Student: The target is an acetoin reductase family protein from Physalacriaceae, possibly just one domain of it, and the binder is a 94-residue minibinder.

Target sequence: MSTPPRTAIITGAAQGVGKAIALRLSTDGCQVVVSDSTSQKLLLDELVSKITRTGRAAISVTADVSVESDVEDLVAKTVAHFGSIDIMVANDGAIAQSAHTILDTSVEEWGRVFDPNVTNTLLCYKTAARAMIKQNRGGRIIGVCSSGEKSRCNARSTNNAIRGLTQIAACEWEKYGITVNGYAPGASDAPLVQQMDARVADLLHAGPEAYVEIMKTQTAFGRVNRPEEVVCVVSFLASEEAAFMTDSYIQQWALFNLVRRPCSNSGTIQLRSKC

Starting binder: MSYFDGFERLDPDDPSALQAFVKTVVSAAFQKYLEIVERGGDSEDDEEKLRRIRRFFRFIKGNPQLKELALAHAPAFLDEPNLPRFLELFAEVS

Computed backbone of the complex, before any changes:
């Protein structure tokens, strides 16, 4: 008798990257539980219908992943329906709607981005891990942290908090055969990347087109990320072949220090190897 | 079904996903290799991780598109002292 298929939970799955991850893990052979807020239920049901029409297993479970009892219920329903949770993709997060500088960021706006993104990740991580430890068959936990389009300073702080959480979780849970990894796709807006910082252009002694060509050479995308590029990374991190990969925080722009400077700060730009 | 068996489902007419995989995942895998080697890791767990990393690079080497992309882009994601180490590992996993 063959091994039962693995079960994956994808949060933030109603649309965008989360939907693409759910579709990819389904075609990889996983049973999928797609989750999002109650307001997204129709989109979740549509996604489930799309998956089940191919003969593959899926259910939807609405949850507010900032509420611990909701995440516990999500995991409990997953285990009740499919018998296990093997993969948790924590992909739910708030998108910044305001302020571009620290001085312009109110505490309320900060809390609307930072608290949900970090709390959602913590709750998804620990609730999934608790179930995986009881199952004693290892697991895969993947935090997907998108850069905020309008508040990169806030998004950068959130990414660093999730990176730290990922590192601690990976350390604590490695003995249970659970890998914990983060993936932060690079810039999500092509116009923002093409608005080359004048300081970068001066440093390279080249025009903004030279900067764009360097970015194309140094990244797999040659542009800002697309969902299919994110799902390729997540699919690998979810696989059995990735058992050696834990405590990693993969960034699309890690080869260019420029991604670490989304604000108009006049600091020195550090580039790794040029092509 | 292993990840490697499912890899062929990527769209061959859109190589951007293969490039993304190479520039991110291959880089991260090599970073894990370096972390173990540089700390002198030789526990049973470390040896198992090294075996899995070598199997991963054998898979990359055995796929013509991935092999070409990995070799072409290695200078872009490695600093100067680590490129020879990458090439040595890549040669070793035949």
């Amino acid at each position: 008798m063959s091994t039962p298929p693995r079960t994956a939970i994808i949060t933030g799955a109603a649309q965008g990257v989360g939907k693409a991850i759910a579709l990819r893990l389904s075609t990889d052979g996983c049973q999928v539980v797609v989750s999002d807020s109650t307001s997204q239920k129709l989109l979740l049901d549509e996604l489930v219908s799309k998956i089940t029409r191919t003969g593959r297993a899926a259910i939807s479970v609405t949850a507010d992943v900032s509420v611990e009892s909701d995440v516990e219920d999500l995991v409990a329903k997953t285990v009740a329906h499919f018998g296990s949770i093997d993969i948790m993709v924590a992909n739910d997060g708030a998108i910044a709607q305001s302020a571009h500088t620290i001085l312009d960021t109110s505490v309320e706006e900060w809390g609307r981005v930072f608290d949900p993104n970090v709390t959602n990740t913590l709750l998804c991580y620990k609730t999934a891990a608790r179930a995986m430890i009881k199952q004693n068959r290892g697991g895969r936990i993947i935090g997907v942290c998108s850069s905020g389009e309008k508040s990169r300073c806030n998004a950068r702080s959130t990414n660093n908090a999730i990176r730290g959480l990922t590192q601690i979780a990976a350390c604590e849970w490695e003995k249970y055969g659970i890998t914990v990894n983060g993936y932060a796709p690079g810039a999500s807006d092509a116009p923002l990347v093409q608005q080359m910082d004048a300081r970068v252009a001066d440093l390279l002694h080249a025009g903004p087109e030279a900067y764009v060509e360097i970015m194309k050479t140094q990244t797999a995308f040659g542009r800002v990320n697309r969902p299919e590029e994110v799902v390729c990374v997540v699919s690998f991190l979810a696989s059995e072949e990735a058992a050696f990969m834990t405590d990693s925080y993969i960034q699309q722009w890690a080869l260019f220090n420029l991604v670490r400077r989304p604000c108009s700060n006049s600091g020195t730009i550090q580039l790794r190897s040029k092509c | 079904m292993s990840y490697f068996d499912g890899f062929e489902r990527l769209d061959p007419d859109d190589p951007s996903a293969l490039q993304a995989f190479v520039k991110t995942v291959v880089s991260a895998a090599f970073q894990k290799y370096l972390e173990i080697v540089e700390r002198g890791g030789d526990s049973e767990d470390d040896e198992e991780k090294l075996r899995r990393i070598r199997r991963f690079f054998r898979f990359i080497k055995g796929n013509p598109q991935l092999k070409e992309l990995a070799l072409a882009h290695a200078p872009a994601f490695l600093d100067e002292p680590n490129l020879p180490r990458f090439l040595e590992l890549f040669a070793e996993v035949s």

What is the site like?

Tutor: It has a hydrophobic patch, including Cys232, Phe236, Phe244 and Met245, bordered by charged residues such as Glu174, Arg226, Glu229 and Glu241. The binder's first three helices face it. All structures and outcomes here are computed predictions, and none is confirmed by experiment.

Student: The first trial makes Y3M, F4Q and L10F in helix 1. Binder Tyr3 lies against target Ser235, Phe236, Ser239 and Glu241, Phe4 against Glu241, and Leu10 grazes Arg24 and Cys232. What happens?

Tutor: It ranks far worse than the start, with no reliable placement on the target. Losing two aromatic rings may be responsible, but the substitutions cannot be separated.

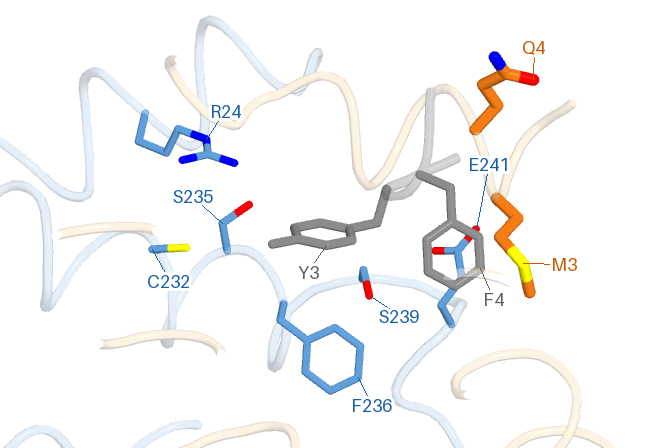
Y3M and F4Q, overlaid on the earlier pose near target Phe236 and Glu241, with old side chains gray, new ones orange and target residues blue. Throughout, dashed lines are the polar contacts of just the one model drawn; the discussion ignores those that don't recur across predictions.

Student: What about S16R, A17M and E35Q? Binder Ser16 hydrogen-bonds to target Arg226 and Glu229, Ala17 just reaches Glu228, Glu229 and Cys232, and Glu35 has no stable contact.

Tutor: This ranks better and becomes the current lead. Arg16 forms a salt bridge with Glu229 and a hydrogen bond to the target's Val224 backbone, though it sits against the like-charged Arg223 and Arg226. Met17 rests on Glu228 and Cys232, while Gln35 stays free. The longer side chains may cover more surface together.

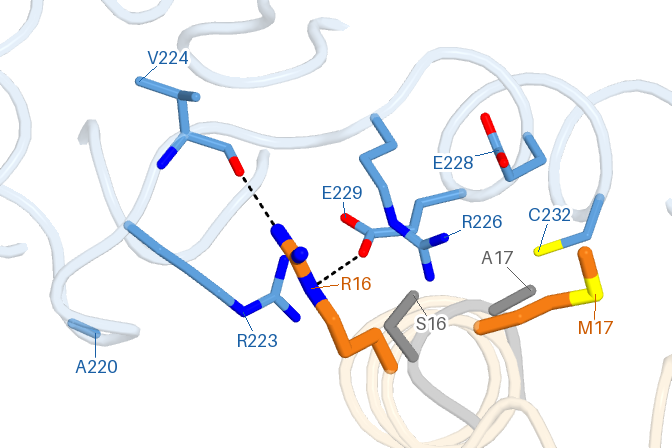
S16R and A17M near target Arg223, Arg226, Glu229 and Cys232.

Student: Next come K23M, V25L and K49N. Binder Lys23 touches target Phe221, Val25 meets Val233 and Phe236, and Lys49 pairs with Glu174 while lying on Phe244.

Tutor: A much weaker binder is expected, and no dependable pose emerges. Leucine might crowd the space valine fills, and asparagine cannot keep the salt bridge.

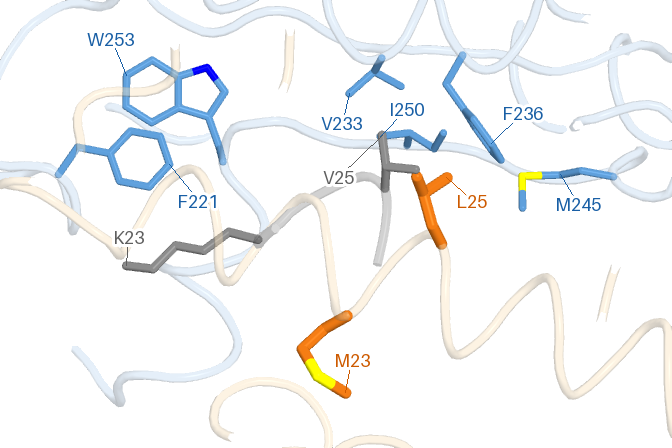
V25L and K23M near target Phe221, Val233 and Phe236.

Student: And F4L, D45E and R52Q? Binder Phe4 touches target Glu241, Asp45 is near the like-charged Glu174, and Arg52 lies on Ala243 and Phe244, hydrogen-bonding to the Glu240 backbone.

Tutor: The ranking is far worse, and the binding mode is uncertain. Shortening Arg52 or removing the Phe4 ring could each cost packing.

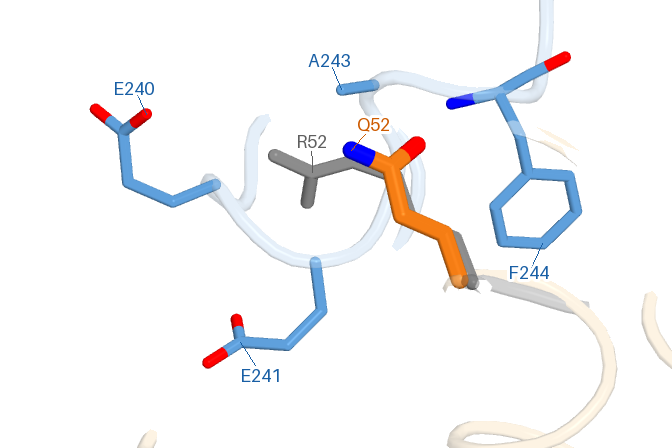
R52Q near target Glu240, Ala243 and Phe244.

Student: Now Y3I, R16M and K32W. Binder Tyr3 sits by target Phe236, Arg16 pairs with Glu229, and Lys32 hydrogen-bonds to the Thr246 backbone.

Tutor: This trial also ranks far worse and cannot be placed with confidence. It removes a ring and two charged hydrogen-bond donors at once, so the cause is unresolved.

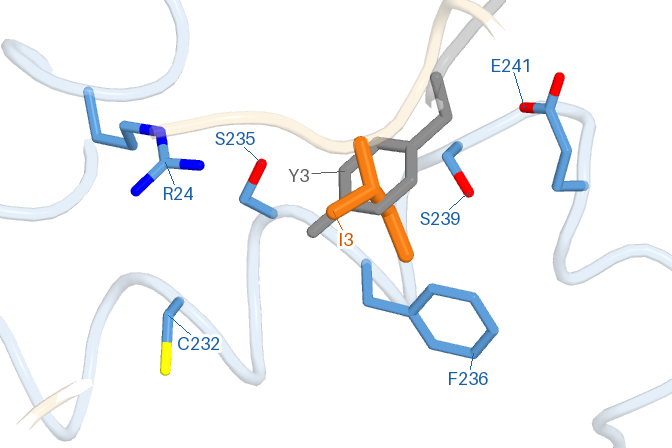
Y3I, overlaid on the earlier pose near target Ser235, Phe236 and Glu241.

Student: What does Y3W do alone? Binder Tyr3 contacts target Ser235, Phe236, Ser239 and Glu241, with a hydrogen bond from its backbone to Glu241.

Tutor: It is expected to be a stronger binder and is the new current lead. Trp3 keeps those contacts and adds a hydrogen bond to Ser235, so a broad ring with an NH donor seems to suit this spot. Target Glu241 also gains a salt bridge with binder Arg55 and loses its hydrogen bond with Ser2.

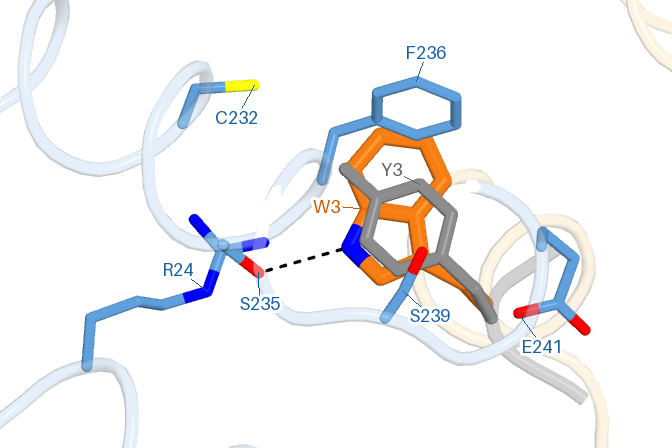
Y3W near target Ser235, Phe236, Ser239 and Glu241.

Student: Then W3M replaces that ring and its hydrogen bond to target Ser235. How does it fare?

Tutor: Far worse in rank, with no trustworthy pose. This single substitution suggests that flexible methionine cannot stand in for a flat aromatic surface, which fits the earlier Met3 and Ile3 trials.

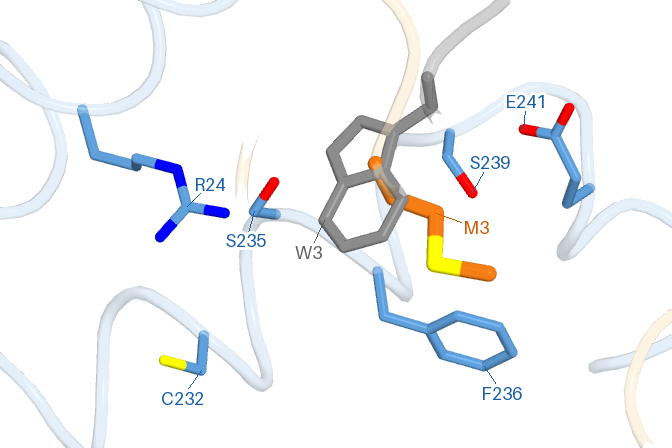
W3M near target Ser235, Phe236 and Glu241.

Student: Consider A28G, Q31R and N82D. Binder Ala28 nestles against target Met245 and Ile250, while Gln31 and Asn82 have no lasting contacts.

Tutor: The variant ranks worse, and its pose moves. Gly28 only brushes Met245, and the other two still make no steady contact. Glycine removes a packing methyl and tends to loosen helices, making it a plausible cause.

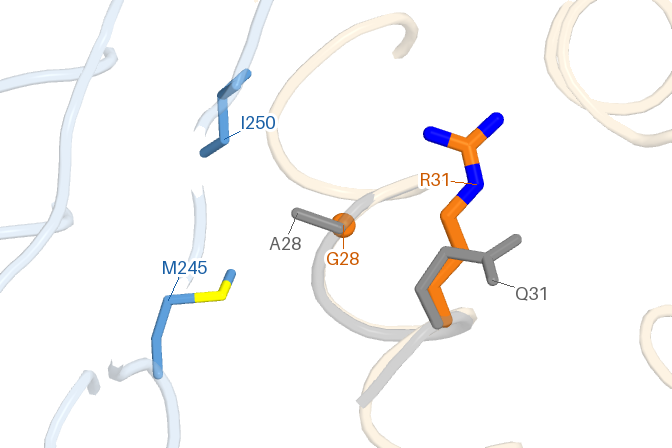
A28G and Q31R, with target Met245 and Ile250.

Student: What about Q31R by itself, where binder Gln31 has no regular partner?

Tutor: The ranking is essentially unchanged, so the current lead stays. Arg31 finds no partner either. That points to A28G or N82D for the previous drop.

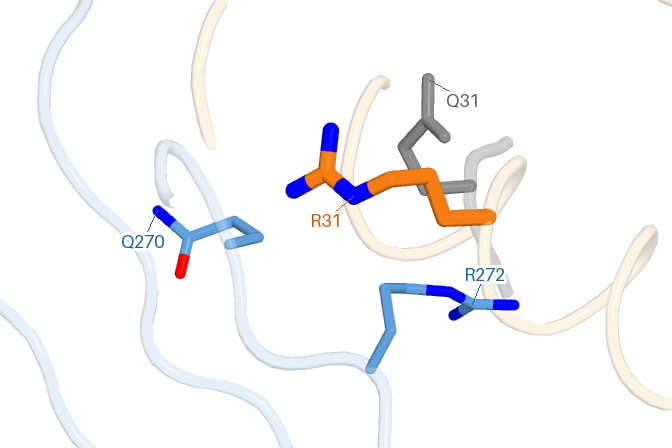
Q31R, with target Gln270 and Arg272.

Student: Next are G6R, A20V and D45R. Binder Ala20 touches target Glu229, while Gly6 and Asp45 hold no steady contact in the current lead.

Tutor: This one ranks better, and all three carry forward. Arg6 lies against target Asp28, Val20 against Phe221 and Arg45 against Glu174. Binder Lys32 adds a hydrogen bond to the Asp247 backbone. Positive charges near acidic residues and extra hydrophobic contact could all contribute.

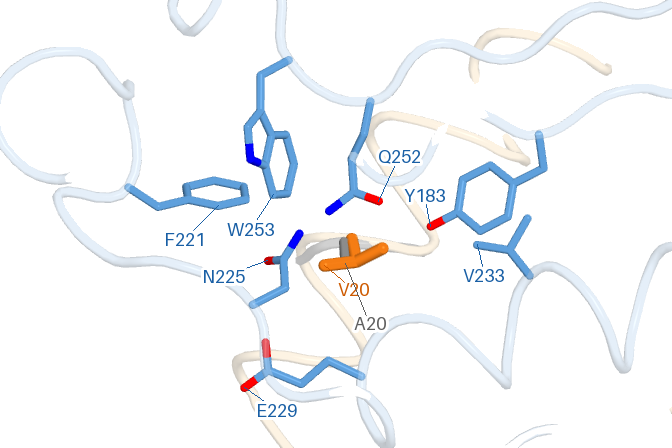
A20V near target Phe221, Glu229 and Val233.

Student: And S2K, K23I and K32L? Binder Ser2 skims target Glu241, Lys23 lies on Phe221, and Lys32 hydrogen-bonds to the backbone of Thr246 and Asp247.

Tutor: It is expected to be a far weaker binder. The Lys2 backbone bonds to Glu241, Ile23 touches Phe221 and Leu255, and Leu32 meets Met245. However, leucine cannot replace lysine's hydrogen bonds, and binder Phe4, Arg16 and Phe21 each lose a contact. Those losses may outweigh the gains.

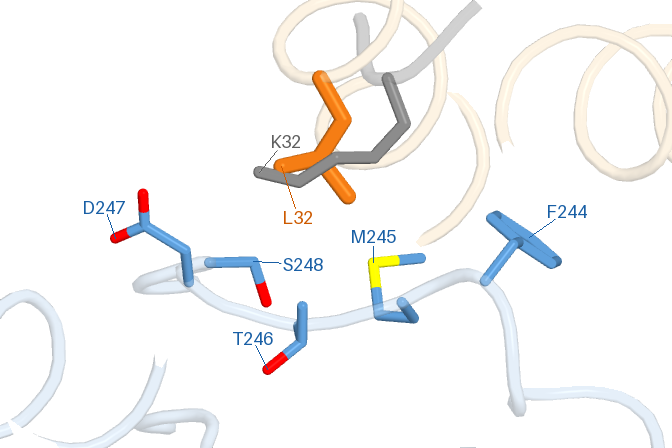
K32L near target Met245, Thr246 and Asp247.

Student: What follows from F7V, given that binder Phe7 rests on target Cys232?

Tutor: It ranks worse. Val7 leaves Cys232 and only grazes target Arg24, probably because it is too short. Binder Arg16 also loses its hydrogen bond to Val224.

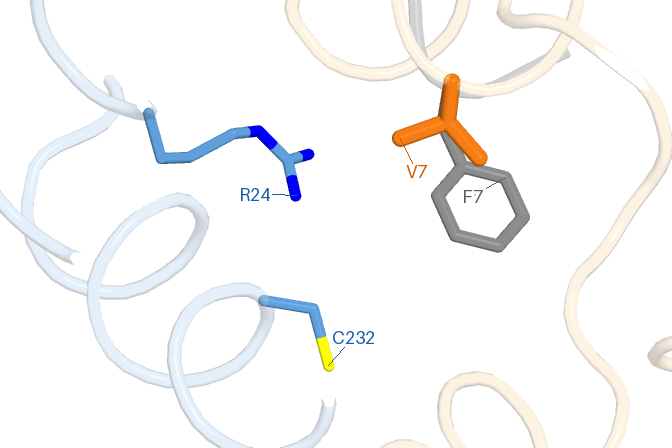
F7V near target Arg24 and Cys232.

Student: Now F4K, K49R and R52L. Binder Phe4 touches target Glu241, Lys49 pairs with Glu174, and Arg52 bonds to the Glu240 backbone while covering Ala243 and Phe244.

Tutor: The result ranks far worse, with a displaced pose. Arg49 keeps the salt bridge, but Lys4 has no steady contact and Leu52 retains only Phe244. Binder Arg6 reaches target Ser239, while Trp3 loses Ser235. The changes at 4 and 52 look the likelier causes, though neither is isolated.

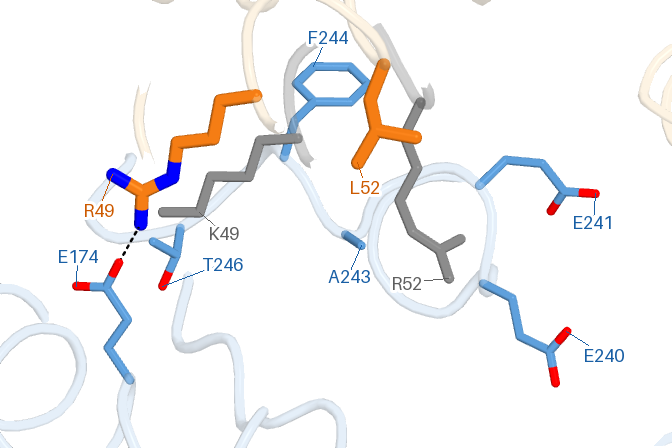
K49R and R52L near target Glu174, Glu240 and Phe244.

Student: How about M17W, F21L and K32L? Binder Met17 touches target Cys232, Phe21 covers Cys232 and Phe236, and Lys32 bonds to the Thr246 and Asp247 backbone.

Tutor: Expect a much weaker binder. Trp17 spreads over Glu228, Glu229 and Cys232, and Leu32 touches Phe244 and Met245 without hydrogen bonding. Leu21 loses its contacts, and binder Phe56 leaves Phe244. Poorer central packing and the missing lysine bonds may both matter.

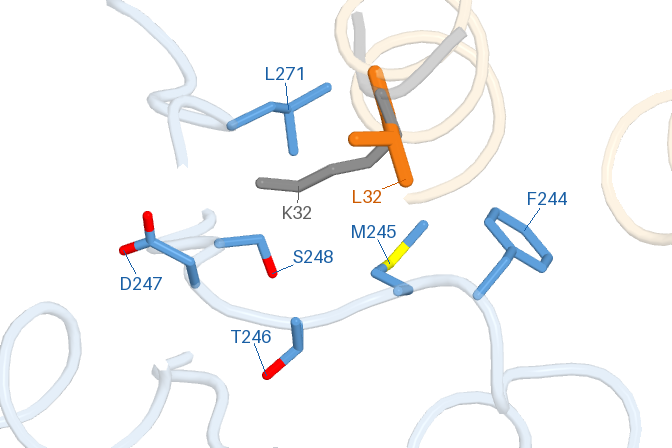
K32L near target Phe244, Met245, Thr246 and Asp247.

Student: R16E reverses a charge. Binder Arg16 pairs with target Glu229 and bonds to the Val224 backbone, close to Arg223 and Arg226. What changes?

Tutor: It ranks about the same, and the current lead is kept. Glu16 pairs with Arg223 but sits near Glu229. On this mixed surface, either charge seems to get both attraction and repulsion.

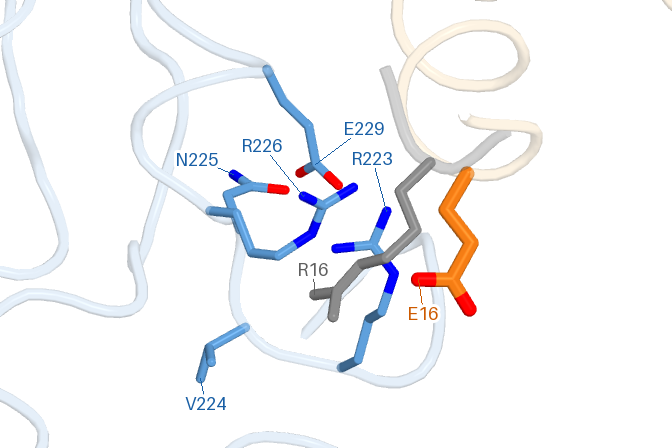
R16E near target Arg223, Arg226 and Glu229.

Student: What about M17E, V20W and A28V? Binder Met17 touches target Cys232, Val20 touches Phe221, and Ala28 meets Met245 and Ile250.

Tutor: That combination ranks worse. Trp20 hydrogen-bonds to target Tyr183 and contacts Phe221, Glu229 and Gln252, while Val28 keeps alanine's partners. Glu17 leaves Cys232 and hardly reaches the acidic Glu228 and Glu229, and binder Arg16 loses its salt bridge and hydrogen bond. Charge repulsion or crowding by tryptophan could be responsible.

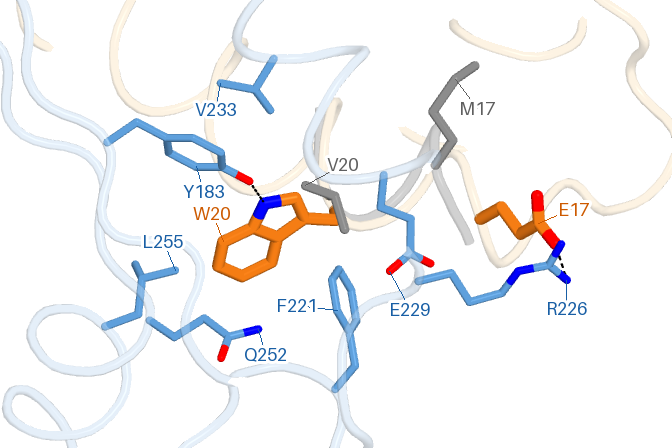
V20W and M17E near target Tyr183, Phe221 and Glu229.

Student: Which design is best overall?

Tutor: The one carrying Y3W, G6R, S16R, A17M, A20V, E35Q and D45R. It ranks far better than the start, and its predicted interface is confident.

Final binder: MSWFDRFERLDPDDPRMLQVFVKTVVSAAFQKYLQIVERGGDSERDEEKLRRIRRFFRFIKGNPQLKELALAHAPAFLDEPNLPRFLELFAEVS

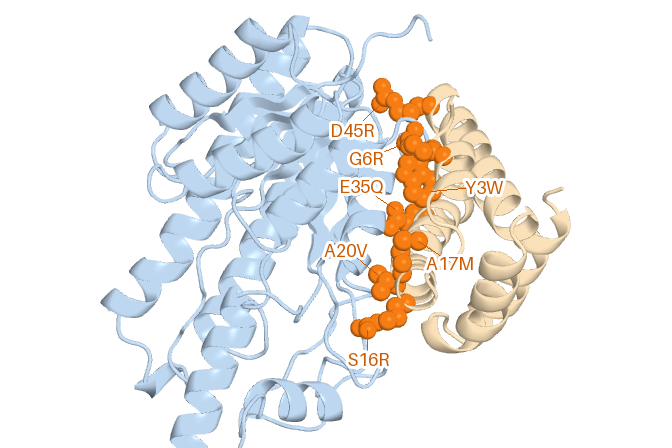
The whole final complex, with the target pale blue, the binder pale orange and side chains that differ from the start as orange spheres.

Student: So what does this target want from a binder?

Tutor: The clearest preferences in the predictions are aromatic: tryptophan at binder position 3, against target Ser235 and Phe236, and phenylalanine at 7, against Cys232. Methionine at 3 and valine at 7 are disfavored.

Evidence from grouped substitutions is less certain. It favors hydrophobic Met17, Val20, Phe21, Val25 and Ala28 along the target's patch from Phe221 to Ile250, and keeping binder Phe4. Around that patch, it favors long, positive binder side chains: Lys32 and Arg52 for backbone hydrogen bonds, and Arg6, Arg45 and Lys49 near target Asp28 and Glu174. Position 16 accepts either charge, and 31 tolerates arginine.

The predictions favor avoiding smaller replacements for the contacting rings, glycine at 28, and hydrophobic replacements for the hydrogen-bonding residues at 32 and 52.